The target was a DUF1857 domain-containing protein from Sutterella, or possibly one domain of it. Its site combined a helical face with neighboring strands and loops, where aromatic and aliphatic side chains lay among charged ones.

The target sequence was: MRKVHEHIIQIPPFVTRDQLWNGLEKAARHPDRFVEHMEGCKLLSERLIEGARHLGREVSFGGGFRLRDKVILREGESVTTVVEAGESWPASTFLMKIEEPEAGSLFVRFIYEADEPEEALNPMIEQLRRQAYEAKDRALIEQVLKNIPQGELS

The starting binder, a three-helix miniprotein of 64 residues, was: MEKAYKKYKEEGKETFKKVIEKYPEKNGLPPLSDEELDKLVEKLQDSFGPYNALYDKYLQKIVK

Here is the predicted structure of the unmutated complex.
């Protein structure tokens, strides 16, 4: 596994850690509601293992493609998506980590890792890949924020 | 499964192609040949693993 990309997004100060966590967990359980082109998600399994909740998911995409991945939920701290290697793709992980360096100052750190050789990278591909990850993650956070119950914000 | 994956990946290919076609111009670089374009489209798709076509809408935002 090598680190492909890492970035952070600052969360508005009116959002609590619990609100942020609830939104990130909801996005993990219902990615079709938060991410473009995900058409559905079935929860195949859910187990509590050493204080972390492990979800087995089947995510549906266009063309009838369905992907089985795993999500590890560490309540109030992080969401890790795990893809095992397949015939056409390497193993990879995607980590969202809640950071609070000062009380009320929240960030989400995004870390992308993949089992791929570094020497295979093209600078154009690297830049576009990074920019796409950041665009998707910003849109994800916007959807999380929009889904905070209205009464909690007023 | 392999057939569904190929169809899914093909459905996203046009957007990836548009993004890569515009990259040289936006970055002050020479235009790509058709062969270079096809090769880079495949590499960019593969860089996203099984989630590749998911990223087409986000890539569109980048090339505006």
């Amino acid at each position: 596994m090598r680190k492909v990309h890492e970035h952070i997004i600052q969360i508005p100060p009116f959002v609590t850690r619990d609100q942020l966590w609830n939104g990130l967990e909801k996005a993990a359980r219902h990615p079709d509601r938060f991410v473009e082109h995900m058409e559905g998600c079935k929860l195949l399994s859910e187990r509590l293992i050493e204080g972390a909740r492990h979800l087995g998911r089947e995510v549906s995409f266009g063309g009838g493609f369905r992907l089985r991945d795993k999500v590890i939920l560490r309540e109030g701290e992080s969401v890790t998506t795990v893809v095992e290697a397949g015939e056409s793709w390497p193993a990879s992980t995607f980590l969202m980590k809640i950071e609070e360096p000062e009380a009320g100052s929240l960030f989400v750190r995004f870390i992308y890792e993949a089992d791929e050789p570094e020497e295979a990278l093209n600078p154009m591909i690297e830049q576009l890949r990074r920019q796409a990850y950041e665009a998707k993650d910003r849109a994800l956070i916007e959807q999380v924020l929009k889904n905070i119950p209205q009464g909690e914000l007023s | 499964m392999e057939k569904a994956y190929k169809k899914y990946k093909e459905e996203g290919k046009e957007t990836f192609k548009k993004v890569i076609e515009k990259y040289p111009e936006k970055n002050g670089l020479p235009p790509l040949s058709d062969e270079e374009l096809d090769k880079l489209v495949e590499k960019l798709q593969d860089s996203f693993g099984p989630y590749n076509a998911l990223y087409d809408k986000y890539l569109q935002k980048i090339v505006k």

Every structure and effect that follows came from a structural model, and so is a plausible prediction that no experiment has checked.

The binder's first helix reached from the target's Phe65 and Trp89 to its Met124 and Leu128. The second lay along the target's helical face, the next loop met its strands, and the third ran between its His37 and Ala132. This binder was the initial lead, and each design was built from, and compared with, the current lead.

The first design changed threonine 15 to tyrosine and tyrosine 51 to serine, and predicted affinity fell. Position 15 had no steady target contact either way. Tyr51, in the loop, had rested against the target's Met38, Phe61, Leu67 and Val83 and hydrogen-bonded to Asp69, whereas serine kept only Phe61. The likely cost was removing a ring that filled a hydrophobic pocket and reached a polar partner.

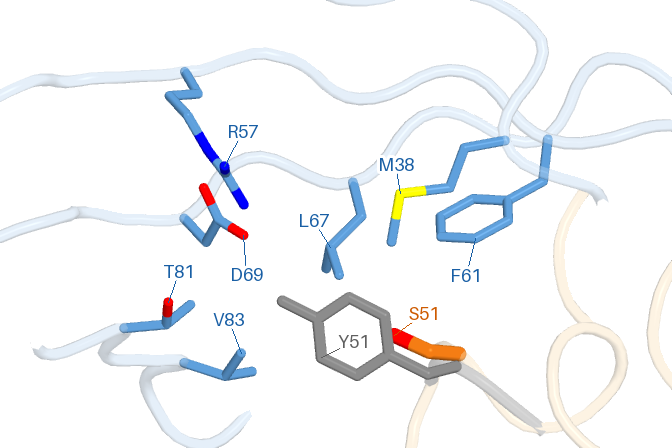
Tyrosine 51 to serine is shown near the target's Met38, Phe61, Leu67 and Asp69, with the old side chain gray, the new one orange and target residues blue. In every panel, a dashed line is a polar contact in that particular model; only those that persist from model to model count as bonds in the text.

Leucine 54 to valine, with isoleucine 62 to arginine, left predicted affinity about the same. Both sat in the third helix. Valine kept the target's Met38 and exchanged Val35 for Phe61, so a smaller hydrophobic group seemed adequate. Arginine gave up the contact with the target's Gln131, apparently a dispensable one.

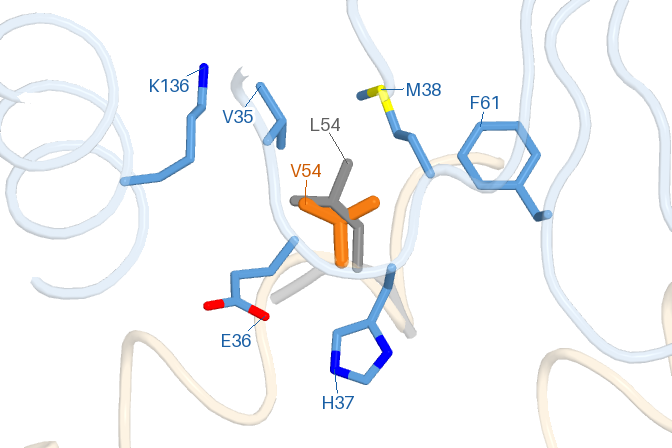
Leucine 54 to valine is shown near the target's Val35, Met38 and Phe61.

The calculation disfavored tyrosine 8 to isoleucine combined with serine 47 to threonine. In the first helix, isoleucine kept the target's Phe65 but lost Phe61. In the second, threonine still touched the target's Arg129 but lacked serine's backbone hydrogen bond to it. Both new residues branch close to the backbone, which helices tolerate less well, and either could have contributed.

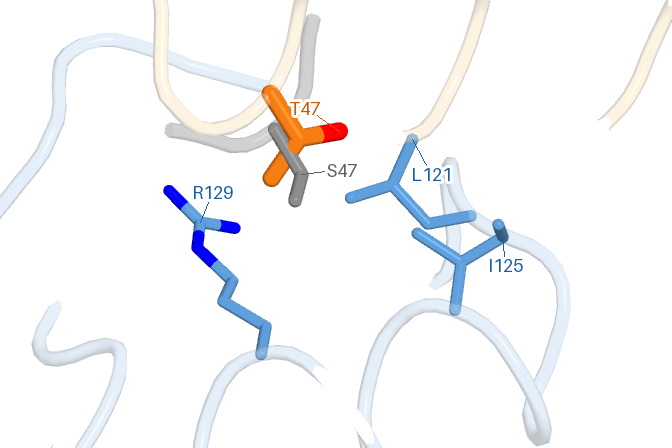
Serine 47 to threonine is shown near the target's Ile125 and Arg129.

Tyrosine 8 to glutamine and proline 31 to glutamate together made little predicted difference. Loop position 31 stayed out of steady contact. Glutamine, like isoleucine, touched the target's Phe65 without Phe61, which suggested that losing Phe61 did not by itself explain the preceding result.

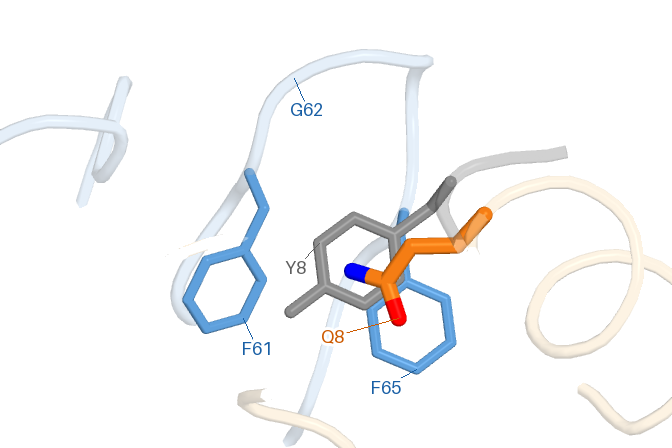
Tyrosine 8 to glutamine is shown near the target's Phe61 and Phe65.

Pairing tyrosine 8 to phenylalanine with leucine 40 to isoleucine gave a poorer predicted binder. Phenylalanine preserved the contacts with the target's Phe61 and Phe65. Ile40, in the second helix, retained the target's Met124 and Ile125 but no longer reached Asn122. That made position 40 a plausible, though unisolated, source of the loss.

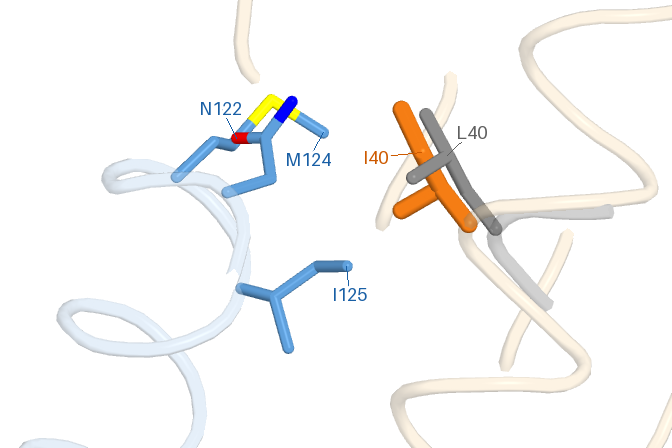
Leucine 40 to isoleucine is shown near the target's Asn122, Met124 and Ile125.

With alanine 4 to lysine and proline 50 to lysine, predicted affinity fell sharply. Ala4 had fitted against the target's Gly64 and Phe65, and lysine instead brought a positive charge near Arg66. Pro50 had nestled among the target's Phe65, Leu67, Val83 and Trp89. Its replacement gained a hydrogen bond to the backbone of Arg68 but lost Phe65. Charge repulsion and a loosened loop may both have mattered.

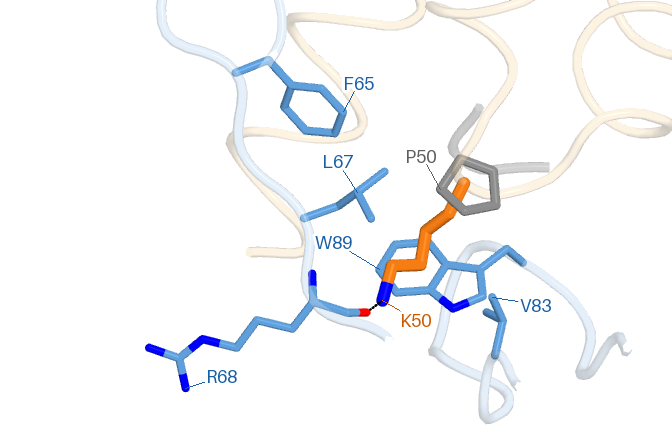
Proline 50 to lysine is shown near the target's Phe65, Leu67, Arg68 and Trp89.

Leucine 44 to arginine, alongside lysine 57 to leucine, produced a large predicted loss. Leu44, in the second helix, had lain against the target's Ile125 and Leu128, while arginine only grazed Ile125. The binder's Val19 and Leu40 also lost contacts along that face. Position 57 touched the target's His37 before and after, so a charge intruding on a hydrophobic patch was the likelier cause.

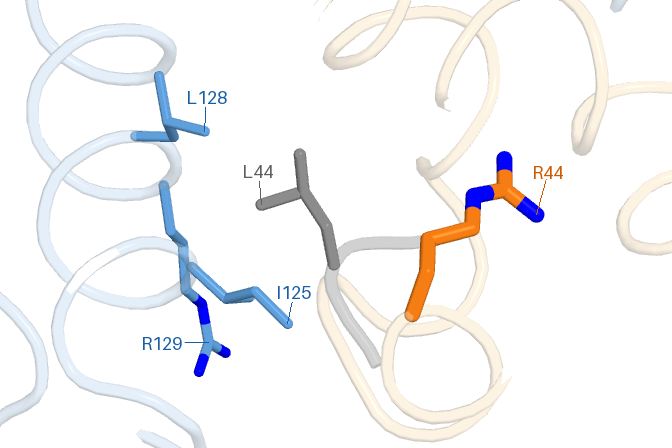
Leucine 44 to arginine is shown near the target's Ile125, Leu128 and Arg129.

The design carrying tyrosine 5 to valine and isoleucine 62 to leucine was strongly disfavored by the calculation. Valine, early in the first helix, kept the target's Phe65 and Trp89 but lost Ser88, and the binder's Pro50 slipped off Phe65. Leu62 still met the target's Gln131. The smaller residue at position 5 probably supported this aromatic cluster less well.

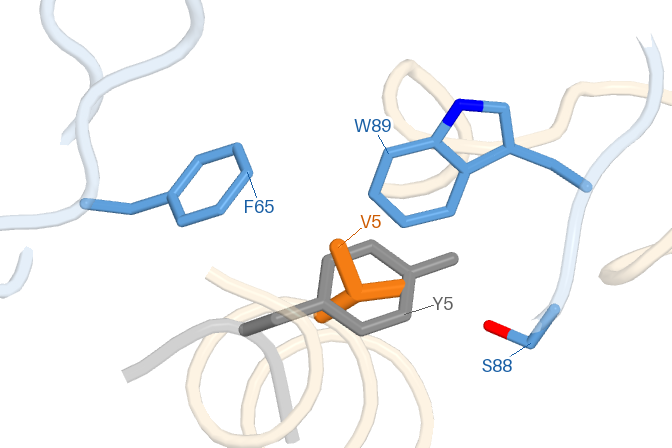
Tyrosine 5 to valine is shown near the target's Phe65, Ser88 and Trp89.

Predicted affinity held roughly steady for tyrosine 8 to glutamine with serine 47 to glutamine. Gln8 again kept only the target's Phe65. Gln47 lost the backbone hydrogen bond to the target's Arg129 but stayed against that residue and hydrogen-bonded to Glu126. The new bond, unavailable in the threonine model, may have compensated.

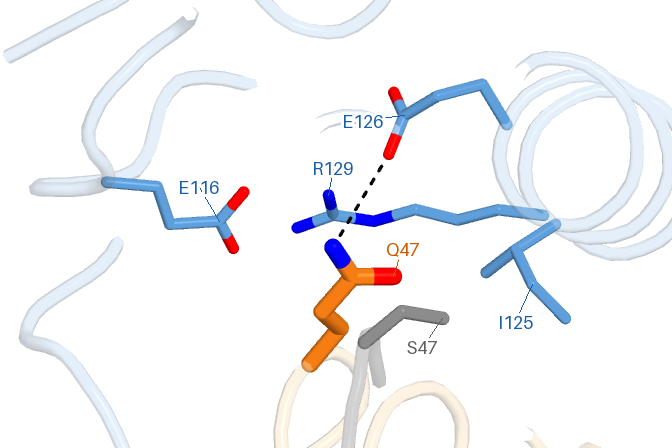
Serine 47 to glutamine is shown near the target's Glu126 and Arg129.

Tyrosine 8 to glutamine, this time with lysine 43 to glutamate, was again neutral in the calculation. Gln8 behaved as before. Lys43, in the second helix, had only brushed the target's Ile125, and glutamate added faint contact with Leu121 and Asn122. Charge seemed to matter little at this edge.

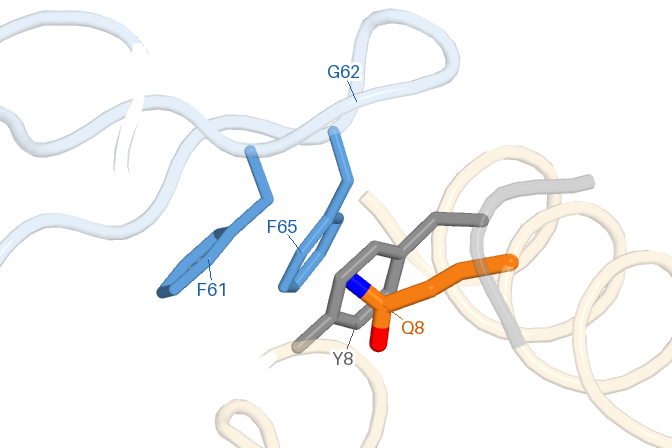
Tyrosine 8 to glutamine is shown beside the target's Phe61, Gly62 and Phe65.

Tyrosine 23 to isoleucine plus proline 50 to leucine was expected to reduce affinity greatly. Ile23, in the first helix, kept the target's Met124 and Leu128 but lost both contact and hydrogen bond with Gln127. Leu50 lost the target's Phe65, as did the binder's Tyr5. Hydrophobicity alone did not appear to replace proline's compact ring, although the change at position 23 could have shared the blame.

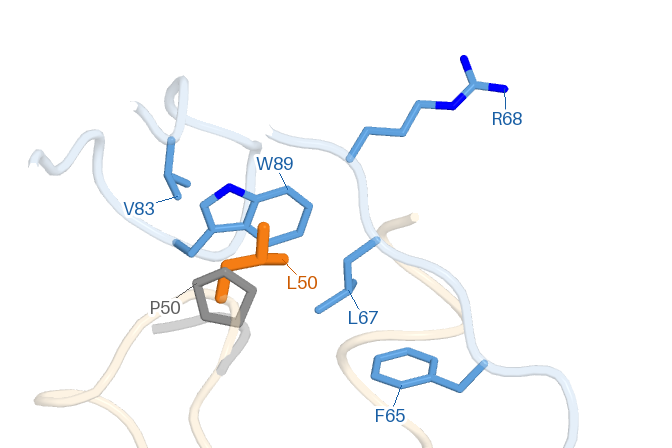
Proline 50 to leucine is shown near the target's Phe65, Leu67, Val83 and Trp89.

A predicted loss followed tyrosine 5 to glycine with tyrosine 8 to threonine. Glycine abandoned the target's Ser88 and Trp89 and scarcely reached Phe65, while threonine lost Phe61. The binder's Lys57 and Lys61 gained salt bridges to the target's Glu36, perhaps softening the effect. Still, the contacts did not clearly explain why this design suffered less than the one with valine at position 5.

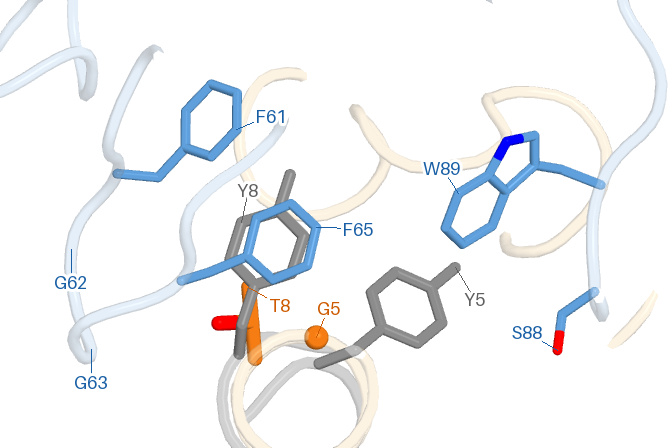
Tyrosine 5 to glycine and tyrosine 8 to threonine are shown near the target's Phe61, Phe65, Ser88 and Trp89.

Proline 24 to leucine with leucine 40 to glutamine raised predicted affinity, and this design became the current lead. Gln40 gave up the target's Ile125, kept Met124 and turned a simple contact with Asn122 into a hydrogen bond. An amide plausibly suited this partly polar spot, where isoleucine had lost Asn122 altogether. Leu24 made only glancing contact with the target's Met124, but removing proline may have steadied the first helix. The credit could not be divided between them.

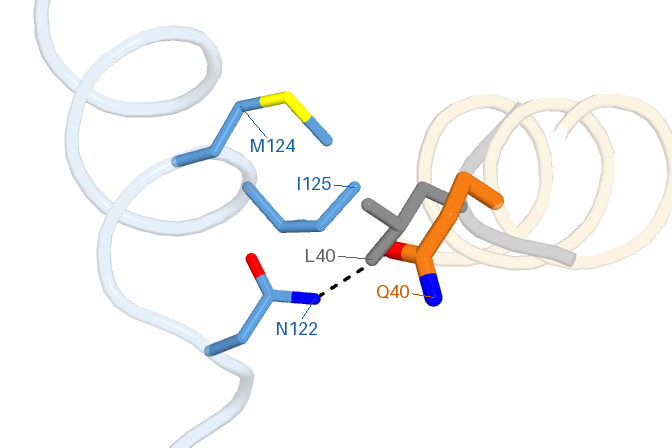
Leucine 40 to glutamine is shown near the target's Asn122, Met124 and Ile125.

On that background, lysine 57 to serine and lysine 61 to glutamine brought a predicted gain, and both were carried into the current lead. Lys57 had by then been only skimming the target's Glu36 and His37, whereas serine hydrogen-bonded to Glu36. Position 61 had no steady contact in either form. The binder's Leu54 also gained the target's His37 and Phe61, so the pair may have let the third helix settle closer.

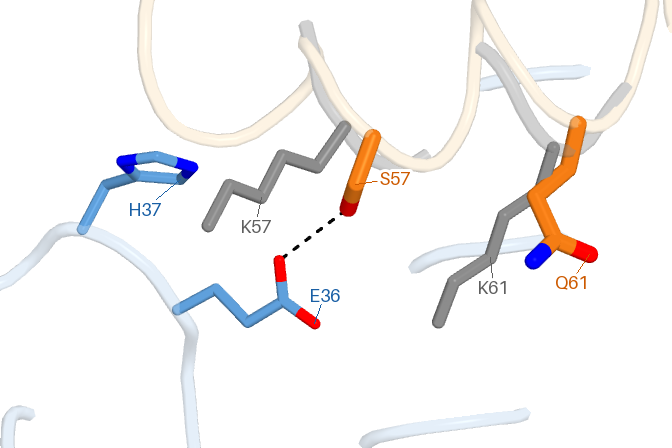
Lysine 57 to serine and lysine 61 to glutamine are shown with the target's Glu36 and His37.

Tyrosine 55 to tryptophan with leucine 59 to isoleucine made a far poorer predicted binder. In the third helix, position 55 still met the target's Ala132, Tyr133 and Lys136, and position 59 still met Leu128 and Ala132, so their partners did not explain the result. The binder's Leu54 did lose the target's His37 and Phe61, hinting that added bulk or altered branching had shifted the helix.

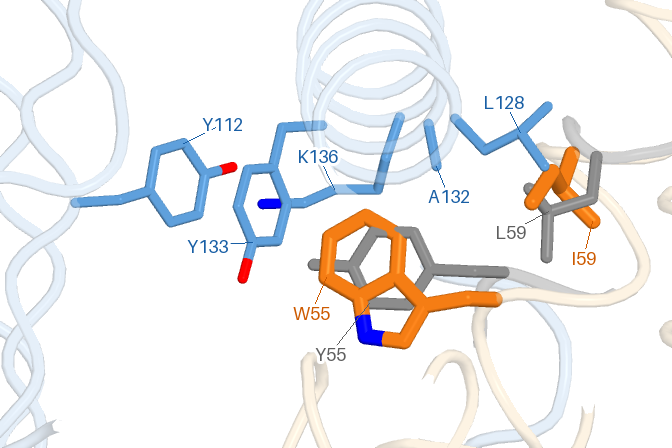
Tyrosine 55 to tryptophan and leucine 59 to isoleucine are shown near the target's Leu128, Ala132, Tyr133 and Lys136.

The calculation was essentially indifferent to tyrosine 55 to phenylalanine with tyrosine 58 to phenylalanine. Phe55 kept tyrosine's partners, and Phe58 stayed against the target's Ala135, Lys136 and Ala139. The rings, rather than their hydroxyl groups, seemed to do the work.

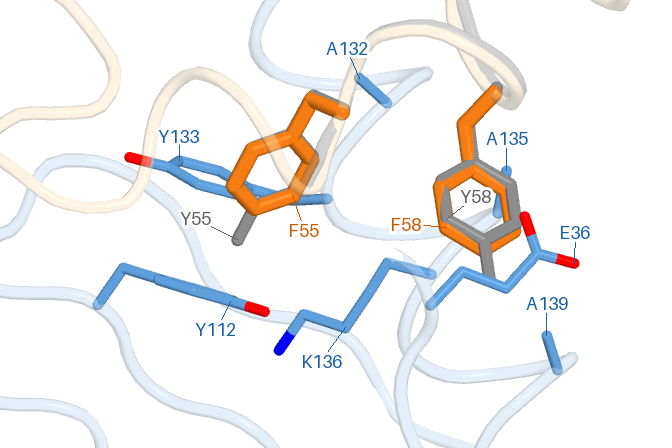
Tyrosine 55 to phenylalanine and tyrosine 58 to phenylalanine are shown near the target's Ala132, Tyr133, Lys136 and Ala139.

Predicted affinity dropped steeply with proline 50 to tryptophan and leucine 54 to histidine. Tryptophan kept the target's Leu67 and gained Phe61 but lost Phe65 and Trp89. Histidine hydrogen-bonded to the backbone of the target's Glu36 and touched Lys136, while leaving His37, Met38 and Phe61. An oversized ring and a polar substitute probably both disturbed the hydrophobic fit.

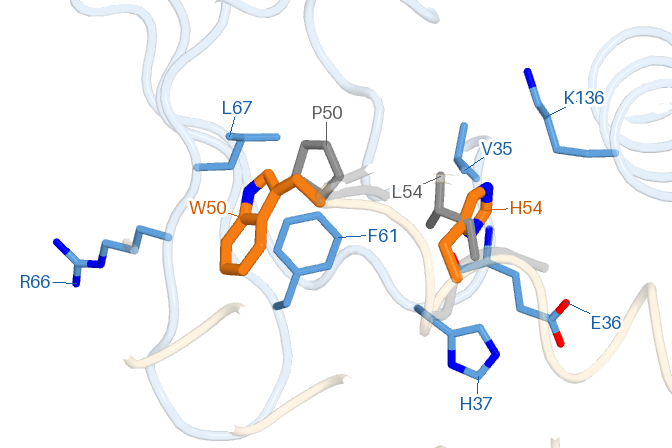
Proline 50 to tryptophan and leucine 54 to histidine are shown near the target's Val35, Glu36, Phe61 and Leu67.

Lysine 43 to glutamate with tyrosine 58 to phenylalanine gave no clear predicted change. Glu43 sat more firmly against the target's Ile125, and Phe58 retained Ala135, Lys136 and Ala139. Both substitutions again appeared tolerated, and neither was carried forward.

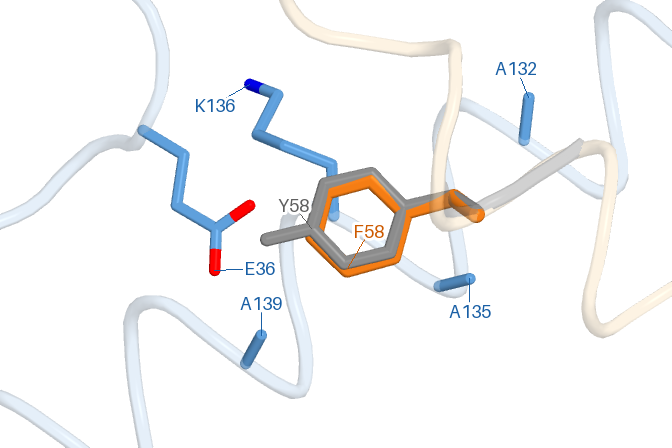
Tyrosine 58 to phenylalanine is shown near the target's Ala135, Lys136 and Ala139.

The best design overall therefore carried proline 24 to leucine, leucine 40 to glutamine, lysine 57 to serine and lysine 61 to glutamine. It was a far better predicted binder than the start, with a confidently modelled interface.

Its sequence was: MEKAYKKYKEEGKETFKKVIEKYLEKNGLPPLSDEELDKQVEKLQDSFGPYNALYDSYLQQIVK

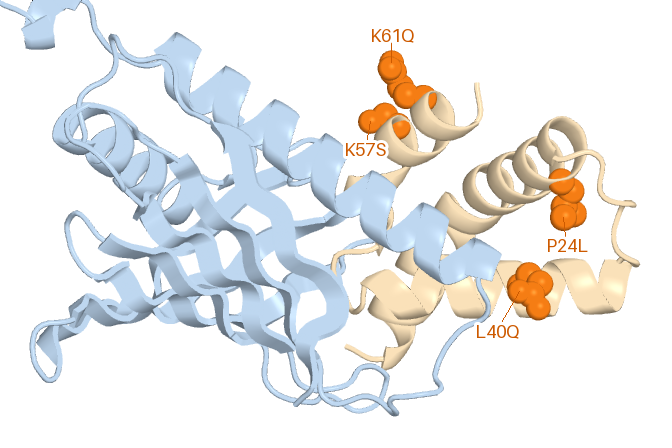
The final complex is shown with the target pale blue, the binder pale orange and the side chains that differ from the start as orange spheres.

Because substitutions came in pairs, the lessons for individual positions remained inferences. Against the target's strands and loops, the predictions favored a binder with Tyr5 beside Phe65 and Trp89, a compact Pro50 in the same cluster, Tyr51 reaching Asp69, and an aliphatic residue at position 54. Against the target's helical face, they favored Leu44 on Ile125 and Leu128, tyrosine or phenylalanine at positions 55 and 58, and retaining Tyr23 and Leu59. At the margins, they favored neutral hydrogen-bonding side chains, with Gln40 facing the target's Asn122 and Ser57 facing its Glu36, accompanied by Leu24 and Gln61. Glutamine at binder position 8 and glutamate at 43 were tolerated.

The predictions argued against shrinking the binder's Tyr5 or Tyr51, putting positive charge at position 4 or 44, and pairing tryptophan at 55 with isoleucine at 59. Most consistently, they argued against replacing Pro50, since every design that did so lost its contact with the target's Phe65 and suffered a large predicted loss.